The nanobody covered a mostly helical face of a PqqD family protein from Pseudonocardiaceae, along with a neighboring strand and a tryptophan-bearing loop near the C-terminus. Nonpolar side chains lay among many acidic ones on this surface. All structures and effects on binding described here were computed, and none has been tested experimentally.

Target: MEHTIPLRRADVRTRRYRGVLVIATSERAFELNEEAEFVFRAIDGAATVHDIAARLADRYRYALLDAIADTWALVEALAERNVVVTAPGQAGATSSYGWTSPSAL

Starting nanobody: QVQLVESGGGLVQAGDSLRLSCAASGRTHSIAEMGWFRQAPGKERERVASIARFVDETDYADSVKGRFTISRDNAKRTLYLQMNTLKPEDTAVYYCAARATGGRLYWGQGTQVTVSS

Predicted starting complex, target first:
Amino acid sequence: MEHTIPLRRADVRTRRYRGVLVIATSERAFELNEEAEFVFRAIDGAATVHDIAARLADRYRYALLDAIADTWALVEALAERNVVVTAPGQAGATSSYGWTSPSAL
Amino acid sequence: QVQLVESGGGLVQAGDSLRLSCAASGRTHSIAEMGWFRQAPGKERERVASIARFVDETDYADSVKGRFTISRDNAKRTLYLQMNTLKPEDTAVYYCAARATGGRLYWGQGTQVTVSS
């Protein structure tokens, strides 16, 4: 999945509040931490997950394989929140995220 | 491979406080969310609190709101649950959990919390 090119959804808005990047979708708003902001700002519709991870690893000085895992985990979390899409055929999928499900036990 | 080890459980009196810790090790970079679950005798395991890794989101069961606080220390790769104003109803085995990419779940072995009246 590191060759995937993430795309920001067109209906996403951003603003900075007290030094924190806030992302708003039609459903809600999220505050990103520093590492998540770095990755989000690298999403330009051309860079792959691998490309973004290479920049993350260089910026924060850690192993590329770990940065790929981090970048993918963040991209997946943003996709669950309708902030990005990871494939053209998945655009417009109904939002259904259960990344925290009490019944998952 | 992620390993989770809970600590900090014990026997306390109603009204006391207790802090649980969960040490995470292994390939933790794929983890997107962590949480605390509990299971009382004869009951289903229930979510107590959860915290997202990349966004500023926490969630609490209604029964613990205002009394329990989830937090993490990323440098130590440790998850915490501060439990204040404990009640006998909070008696349970408490489990640390992590959710990874693709929905994979990891569980600790649990730590017993017993609150006597």

Numbering runs sequentially along each chain, without an antibody scheme. Every substitution was made in the nanobody, on the best design so far, called the baseline.

## Round 1: Position 33

The first variant had aspartate in place of Glu33, a CDR1 residue that rested against the target's Trp99. Predicted binding was much weaker, and the substitution was dropped. No reliable pose emerged, so it is only an inference that the shorter side chain suited the tryptophan less well.

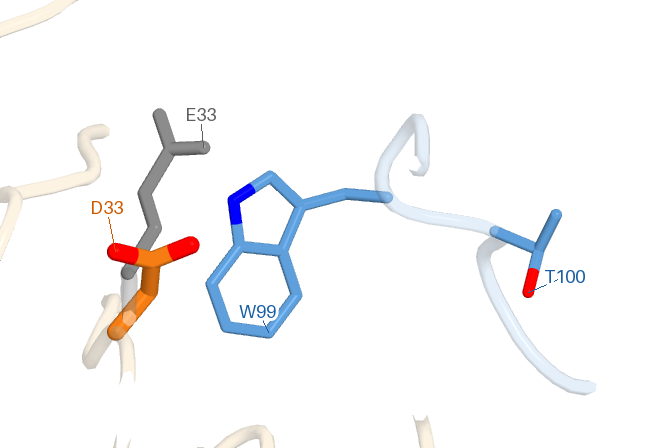
Aspartate (orange) in place of Glu33 (gray), with the target's Trp99 and Thr100 (blue). Dashes in these pictures mark polar contacts in a single prediction; only those that persist from model to model count as bonds in the text.

## Round 2: Position 30

Threonine went in place of Ser30, which grazed the target's Ala69 and Ala73 from CDR1. By the model, this variant was far less likely to bind, and the baseline stood. It could not be placed with confidence, and serine's faint contacts offered no explanation.

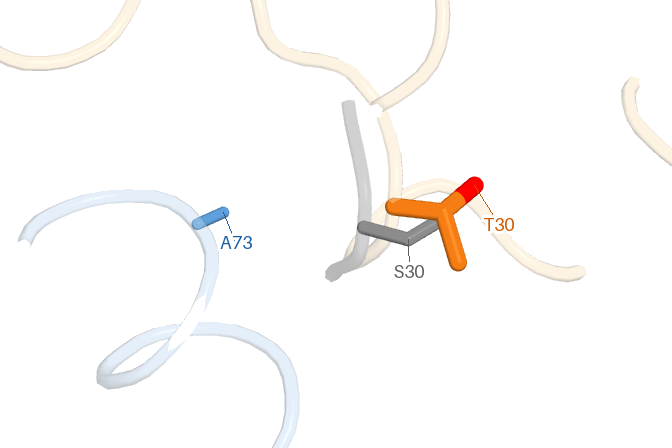
Threonine in place of Ser30, with the target's Ala73.

## Round 3: Position 101

In CDR3, glycine was put in place of Thr101, which lay against the target's helical Trp72 and Ala73. Predicted binding was essentially unchanged, and threonine stayed. Glycine only brushed the target's Glu76. Meanwhile the nanobody's Leu105 met the target's Thr100, and its Arg45 left the target's Leu105. Threonine's packing was apparently dispensable, or offset by this rearrangement.

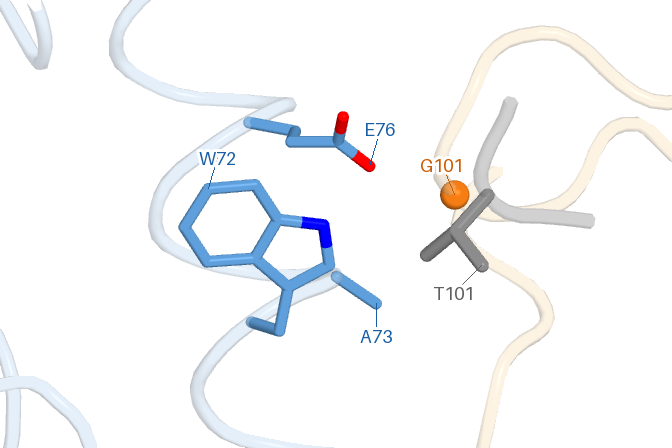
Glycine in place of Thr101, with the target's Trp72, Ala73 and Glu76.

## Round 4: Position 103

Asparagine was tried in place of Gly103, a CDR3 residue with no lasting hold on the target. The variant was predicted to bind much better and became the baseline. The new amide hydrogen-bonded to the target's Thr100, which may have helped secure the loop carrying Trp99. Replacing a flexible glycine could also have steadied CDR3.

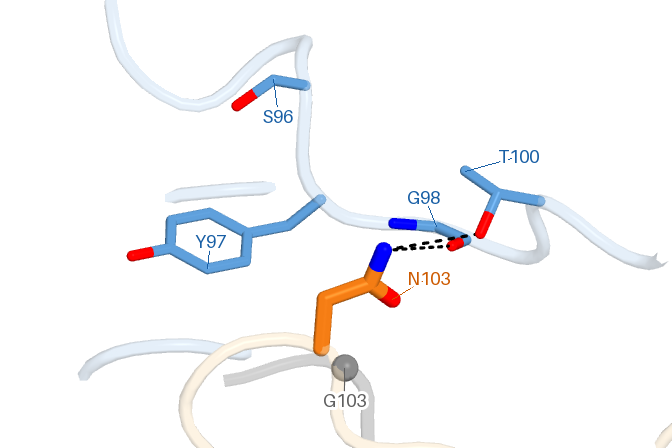
Asparagine in place of Gly103, with the target's Ser96, Tyr97, Gly98 and Thr100.

## Round 5: Positions 30 and 56

This round combined phenylalanine in place of Ser30 with asparagine in place of Asp56. Serine had skimmed the target's Ala69 and Ala73, while the CDR2 aspartate made a backbone-to-backbone hydrogen bond with the target's Glu31, bringing like charges close. The pair was expected to reduce affinity and was discarded. Phe30 leaned on Ala69, and Asn56 kept the backbone bond while adding packing and further hydrogen bonding to Glu31. These favorable-looking contacts did not explain the loss, and neither substitution could be blamed alone.

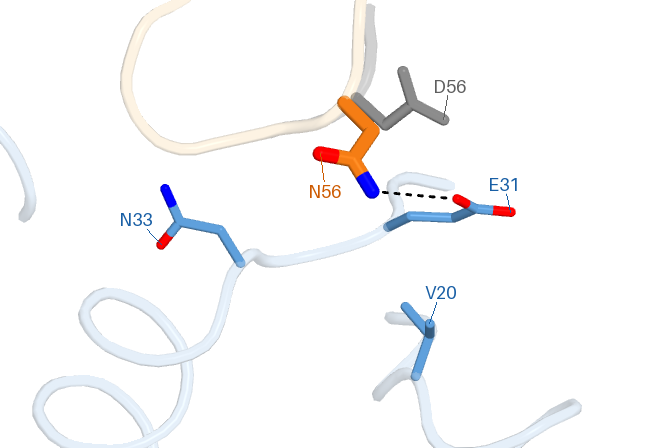
Asparagine in place of Asp56, with the target's Val20, Glu31 and Asn33.

## Round 6: Positions 54 and 105

Leucine in place of Phe54 came with valine in place of Leu105. From CDR2, Phe54 had nestled against the target's Ala36, Ala73 and Leu74 and bonded backbone to backbone with its Asn33; Leu105, in CDR3, touched the target's Trp99. The result was a far poorer predicted binder and was not kept.

Val105 still reached Trp99, but Leu54 retained only Ala73 and Leu74. The nanobody also lost hydrogen bonds from Arg53 to Asn33 and from Glu33 to Trp99, and His29's packing on the target's Tyr62, despite new contacts along the strand. CDR2 may have been seated less well, though either substitution could have contributed.

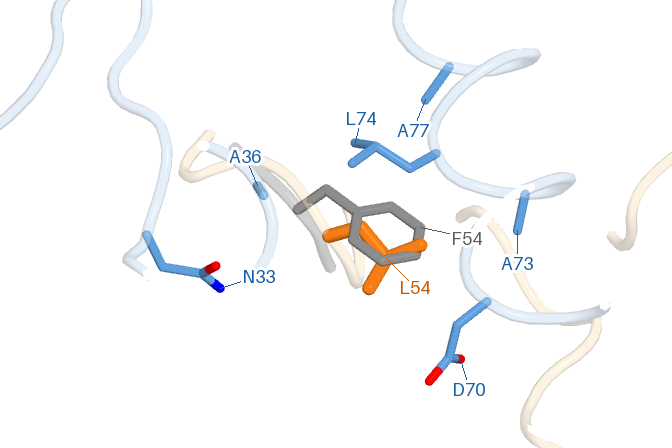
Leucine in place of Phe54, with the target's Asn33, Ala36, Ala73 and Leu74.

## Round 7: Position 33

Aspartate in place of Glu33 was tried again, now in a baseline where the glutamate both packed against and hydrogen-bonded to the target's Trp99. The variant was predicted to bind worse, so glutamate remained. Asp33 kept the packing but lost the bond and sat near the target's negatively charged Glu80. Glutamate's extra methylene probably positioned the carboxylate better.

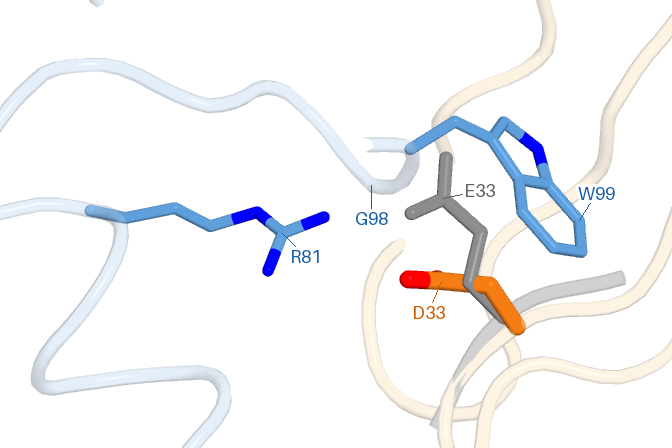
Aspartate in place of Glu33, with the target's Arg81, Gly98 and Trp99.

## Round 8: Positions 54 and 99

Isoleucine went in place of Phe54, and leucine in place of Arg99. The phenylalanine had contacted the target's Asn33, Ala36, Ala73 and Leu74; the CDR3 arginine formed a salt bridge with the target's Glu80 and lay along its Gly98 and Trp99. Predicted binding was far weaker, and both were abandoned. The model settled on no convincing arrangement. Leucine cannot form a salt bridge, a plausible cost that could not be separated from the loss of the ring.

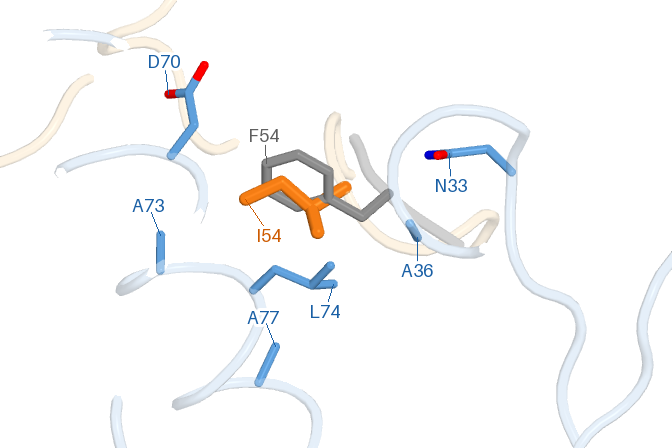
Isoleucine in place of Phe54, with the target's Asn33, Ala36, Ala73 and Leu74.

## Round 9: Position 54

Asparagine was placed alone in place of Phe54, whose ring sat against the target's Ala36, Ala73 and Leu74. This was expected to reduce affinity greatly, and the baseline held. No dependable pose was found. A small polar amide was presumably a poor match for that nonpolar patch.

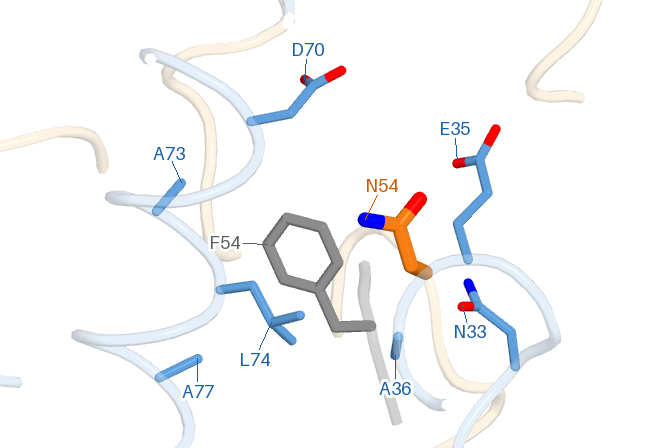
Asparagine in place of Phe54, laid onto the baseline's pose, with the target's Ala36, Ala73 and Leu74.

## Round 10: Position 32

CDR1 received isoleucine in place of Ala32, which had only just reached the target's Ala73. The variant was more likely to bind, by the model, and took over as the baseline. Ile32 packed along the target's helix at Ala73, Glu76 and Ala77. Its larger branched side chain likely filled space that alanine had left empty.

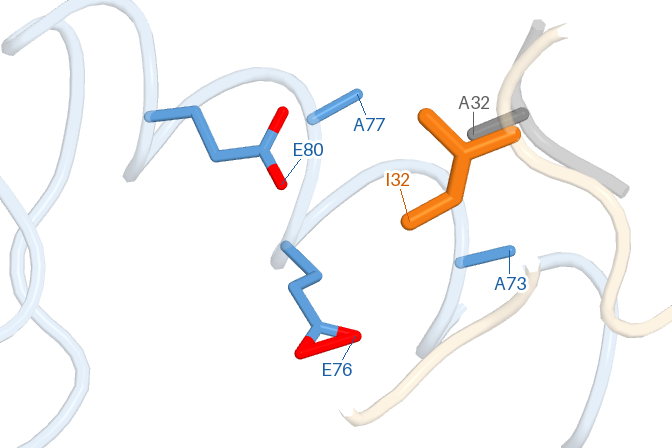
Isoleucine in place of Ala32, with the target's Ala73, Glu76, Ala77 and Glu80.

## Round 11: Positions 30 and 56

Threonine in place of Ser30 was paired with phenylalanine in place of Asp56. Serine had lightly touched the target's Ala69 and Ala73, and aspartate was backbone-bonded to the target's similarly charged Glu31. Together they made a better predicted binder, and both were carried forward.

Thr30 touched no more than serine had. Phe56 preserved the backbone bond, removed the charge repulsion and spread over the target's Glu31, Leu32 and Asn33. That suggested the ring mattered, but it was never tested alone, and the contacts did not reveal why threonine was tolerated here after round 2.

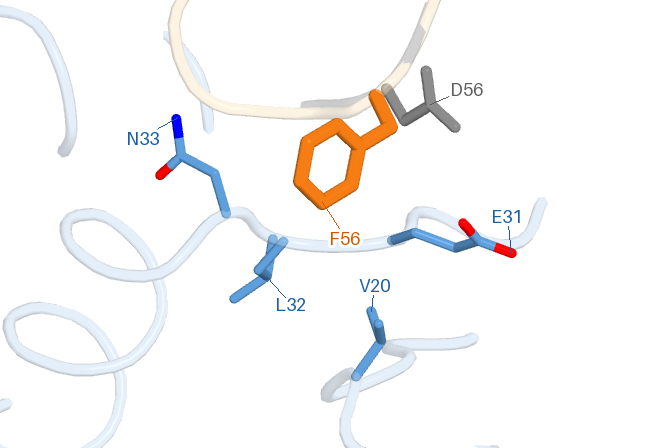
Phenylalanine in place of Asp56, with the target's Val20, Glu31, Leu32 and Asn33.

## Round 12: Position 54

Next came valine in place of Phe54, which lay on the target's Ala73 and Leu74 and was backbone-bonded to its Asn33. Predicted binding was weaker, so phenylalanine was retained. Val54 kept the bond and Leu74, exchanging Ala73 for the target's Ala36, Ala77 and Arg81, while the nanobody's Arg53 gained a salt bridge to the target's Glu35. These additions apparently did not make up for the ring's fit.

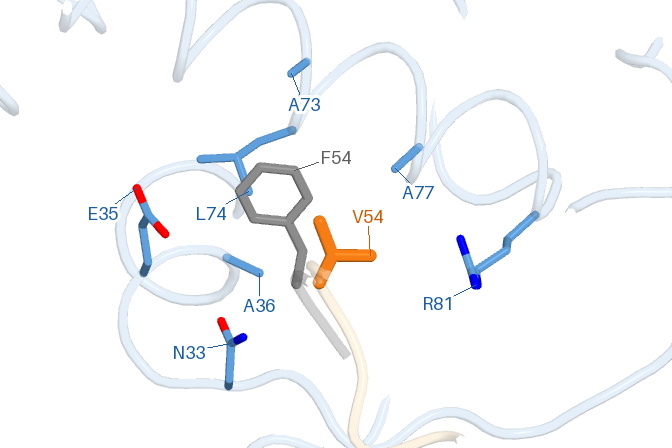
Valine in place of Phe54, with the target's Ala36, Ala73, Leu74, Ala77 and Arg81.

## Round 13: Position 53

Tyrosine was introduced in place of Arg53, a CDR2 residue that formed a salt bridge with the target's Asp70 and hydrogen-bonded through its backbone to the target's Asn33. The model rated the variant less likely to bind, and it was set aside. Tyr53 retained only the backbone bond, so the missing charge pair was the likely cost.

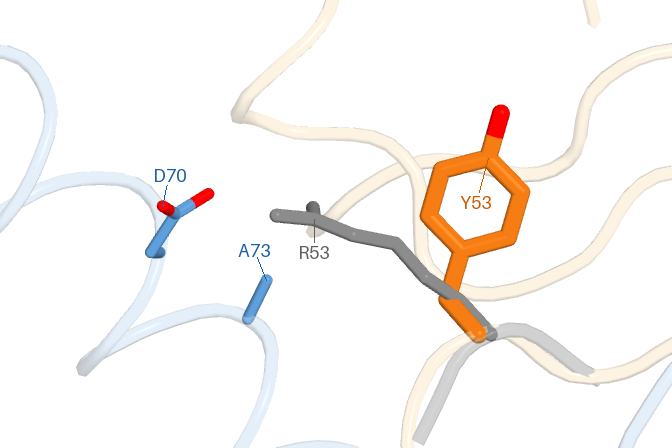
Tyrosine in place of Arg53, with the target's Asp70 and Ala73.

## Round 14: Positions 35 and 54

Lysine in place of Gly35 accompanied tyrosine in place of Phe54. The CDR1 glycine had grazed the target's Trp99, and the phenylalanine contacted its Asn33, Ala73 and Leu74. The combination was predicted to bind worse and went no further.

Tyr54 kept those contacts, added the target's Ala36 and hydrogen-bonded to the backbone of its Asp70, while Lys35 found no steady partner. The pose shifted, however, and the nanobody's Glu33 and framework Phe37 both let go of Trp99. That loss may explain the result, whichever substitution caused it.

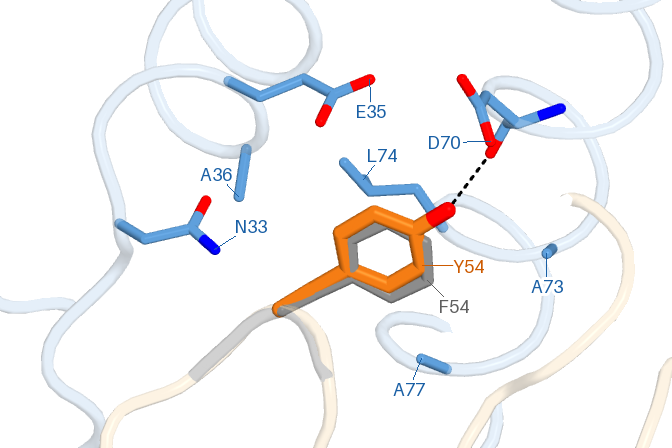
Tyrosine in place of Phe54, with the target's Ala36, Asp70, Ala73 and Leu74.

## Round 15: Positions 54 and 98

Isoleucine in place of Phe54 returned, this time with serine in place of Ala98. Phenylalanine had met the target's Asn33, Ala73 and Leu74, and the CDR3 alanine brushed the target's Trp99. The pair was a poorer predicted binder, leaving the baseline intact.

Ser98 likewise only brushed Trp99. Ile54 behaved much like valine, leaving Ala73 for the target's Ala36, Ala77, Leu78 and Arg81. The nanobody's Arg53 again paired with the target's Glu35, but its Glu57 lost a hydrogen bond to the target's Tyr97. The resemblance to round 12 pointed toward position 54 without clearing the serine.

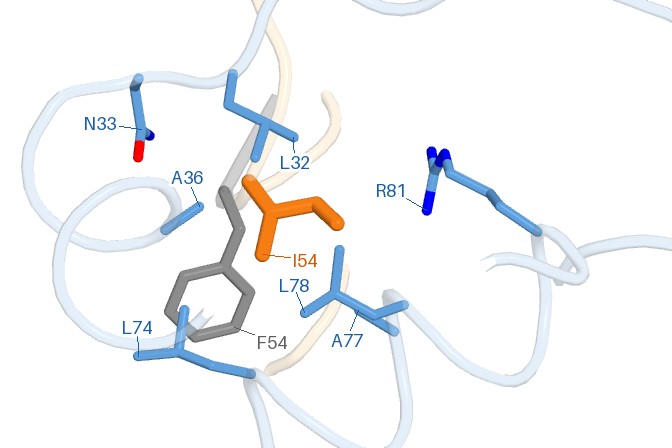
Isoleucine in place of Phe54, with the target's Ala36, Leu74, Ala77, Leu78 and Arg81.

## Round 16: Position 101

Asparagine went in place of Thr101, which by then rested on the target's Trp72, Ala73 and Glu76. The substitution was expected to reduce affinity and was not adopted. Asn101 kept Trp72 and Ala73 but lost Glu76. Since glycine had been tolerated earlier, an ill-fitting polar amide seemed a likelier cause than lost packing alone.

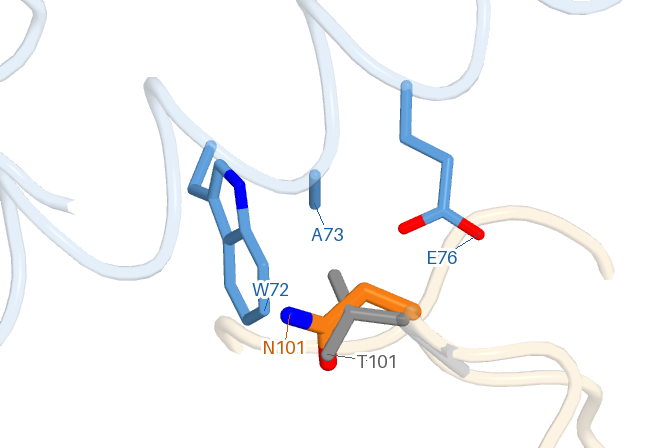
Asparagine in place of Thr101, with the target's Trp72, Ala73 and Glu76.

## The resulting design

The best design came from round 11 and carried Thr30, Ile32, Phe56 and Asn103. It was predicted to bind far better than the start, with a confidently modeled interface.

Final nanobody: QVQLVESGGGLVQAGDSLRLSCAASGRTHTIIEMGWFRQAPGKERERVASIARFVFETDYADSVKGRFTISRDNAKRTLYLQMNTLKPEDTAVYYCAARATGNRLYWGQGTQVTVSS

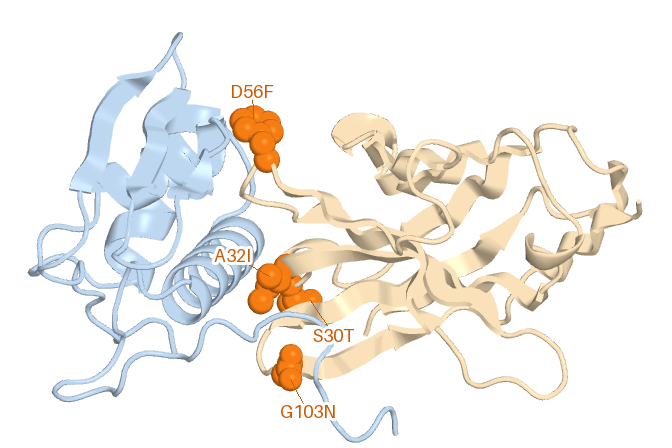
The final complex, with the target pale blue, the nanobody pale orange and the side chains that differ from the start as orange spheres.

## What the target wanted

Against the target's helical face, the predictions favored phenylalanine at nanobody position 54, on Ala73 and Leu74, and a branched hydrophobe at 32, reaching Ala77. Acidic target residues were met by complementary nanobody partners: Asp70 by Arg53 and His29, and Glu80 by Arg99. The nanobody's Glu57 in turn paired with the target's Arg28 and Arg81. CDR2 held the target's Glu31 and Asn33 through backbone hydrogen bonds, with an aromatic at 56 favored in combination with Thr30.

Around the target's Trp99, the predictions favored the full length of Glu33, with Phe37, Ala97, Arg99 and Leu105 packed alongside. Asparagine at 103 gave the largest predicted gain, although its bond to the target's Thr100 was not among the final model's steady contacts.

The predictions argued against aspartate at 33, tyrosine at 53, asparagine at 101 and small or polar residues at 54, where every replacement, alone or paired, lowered predicted binding even when it touched more of the target.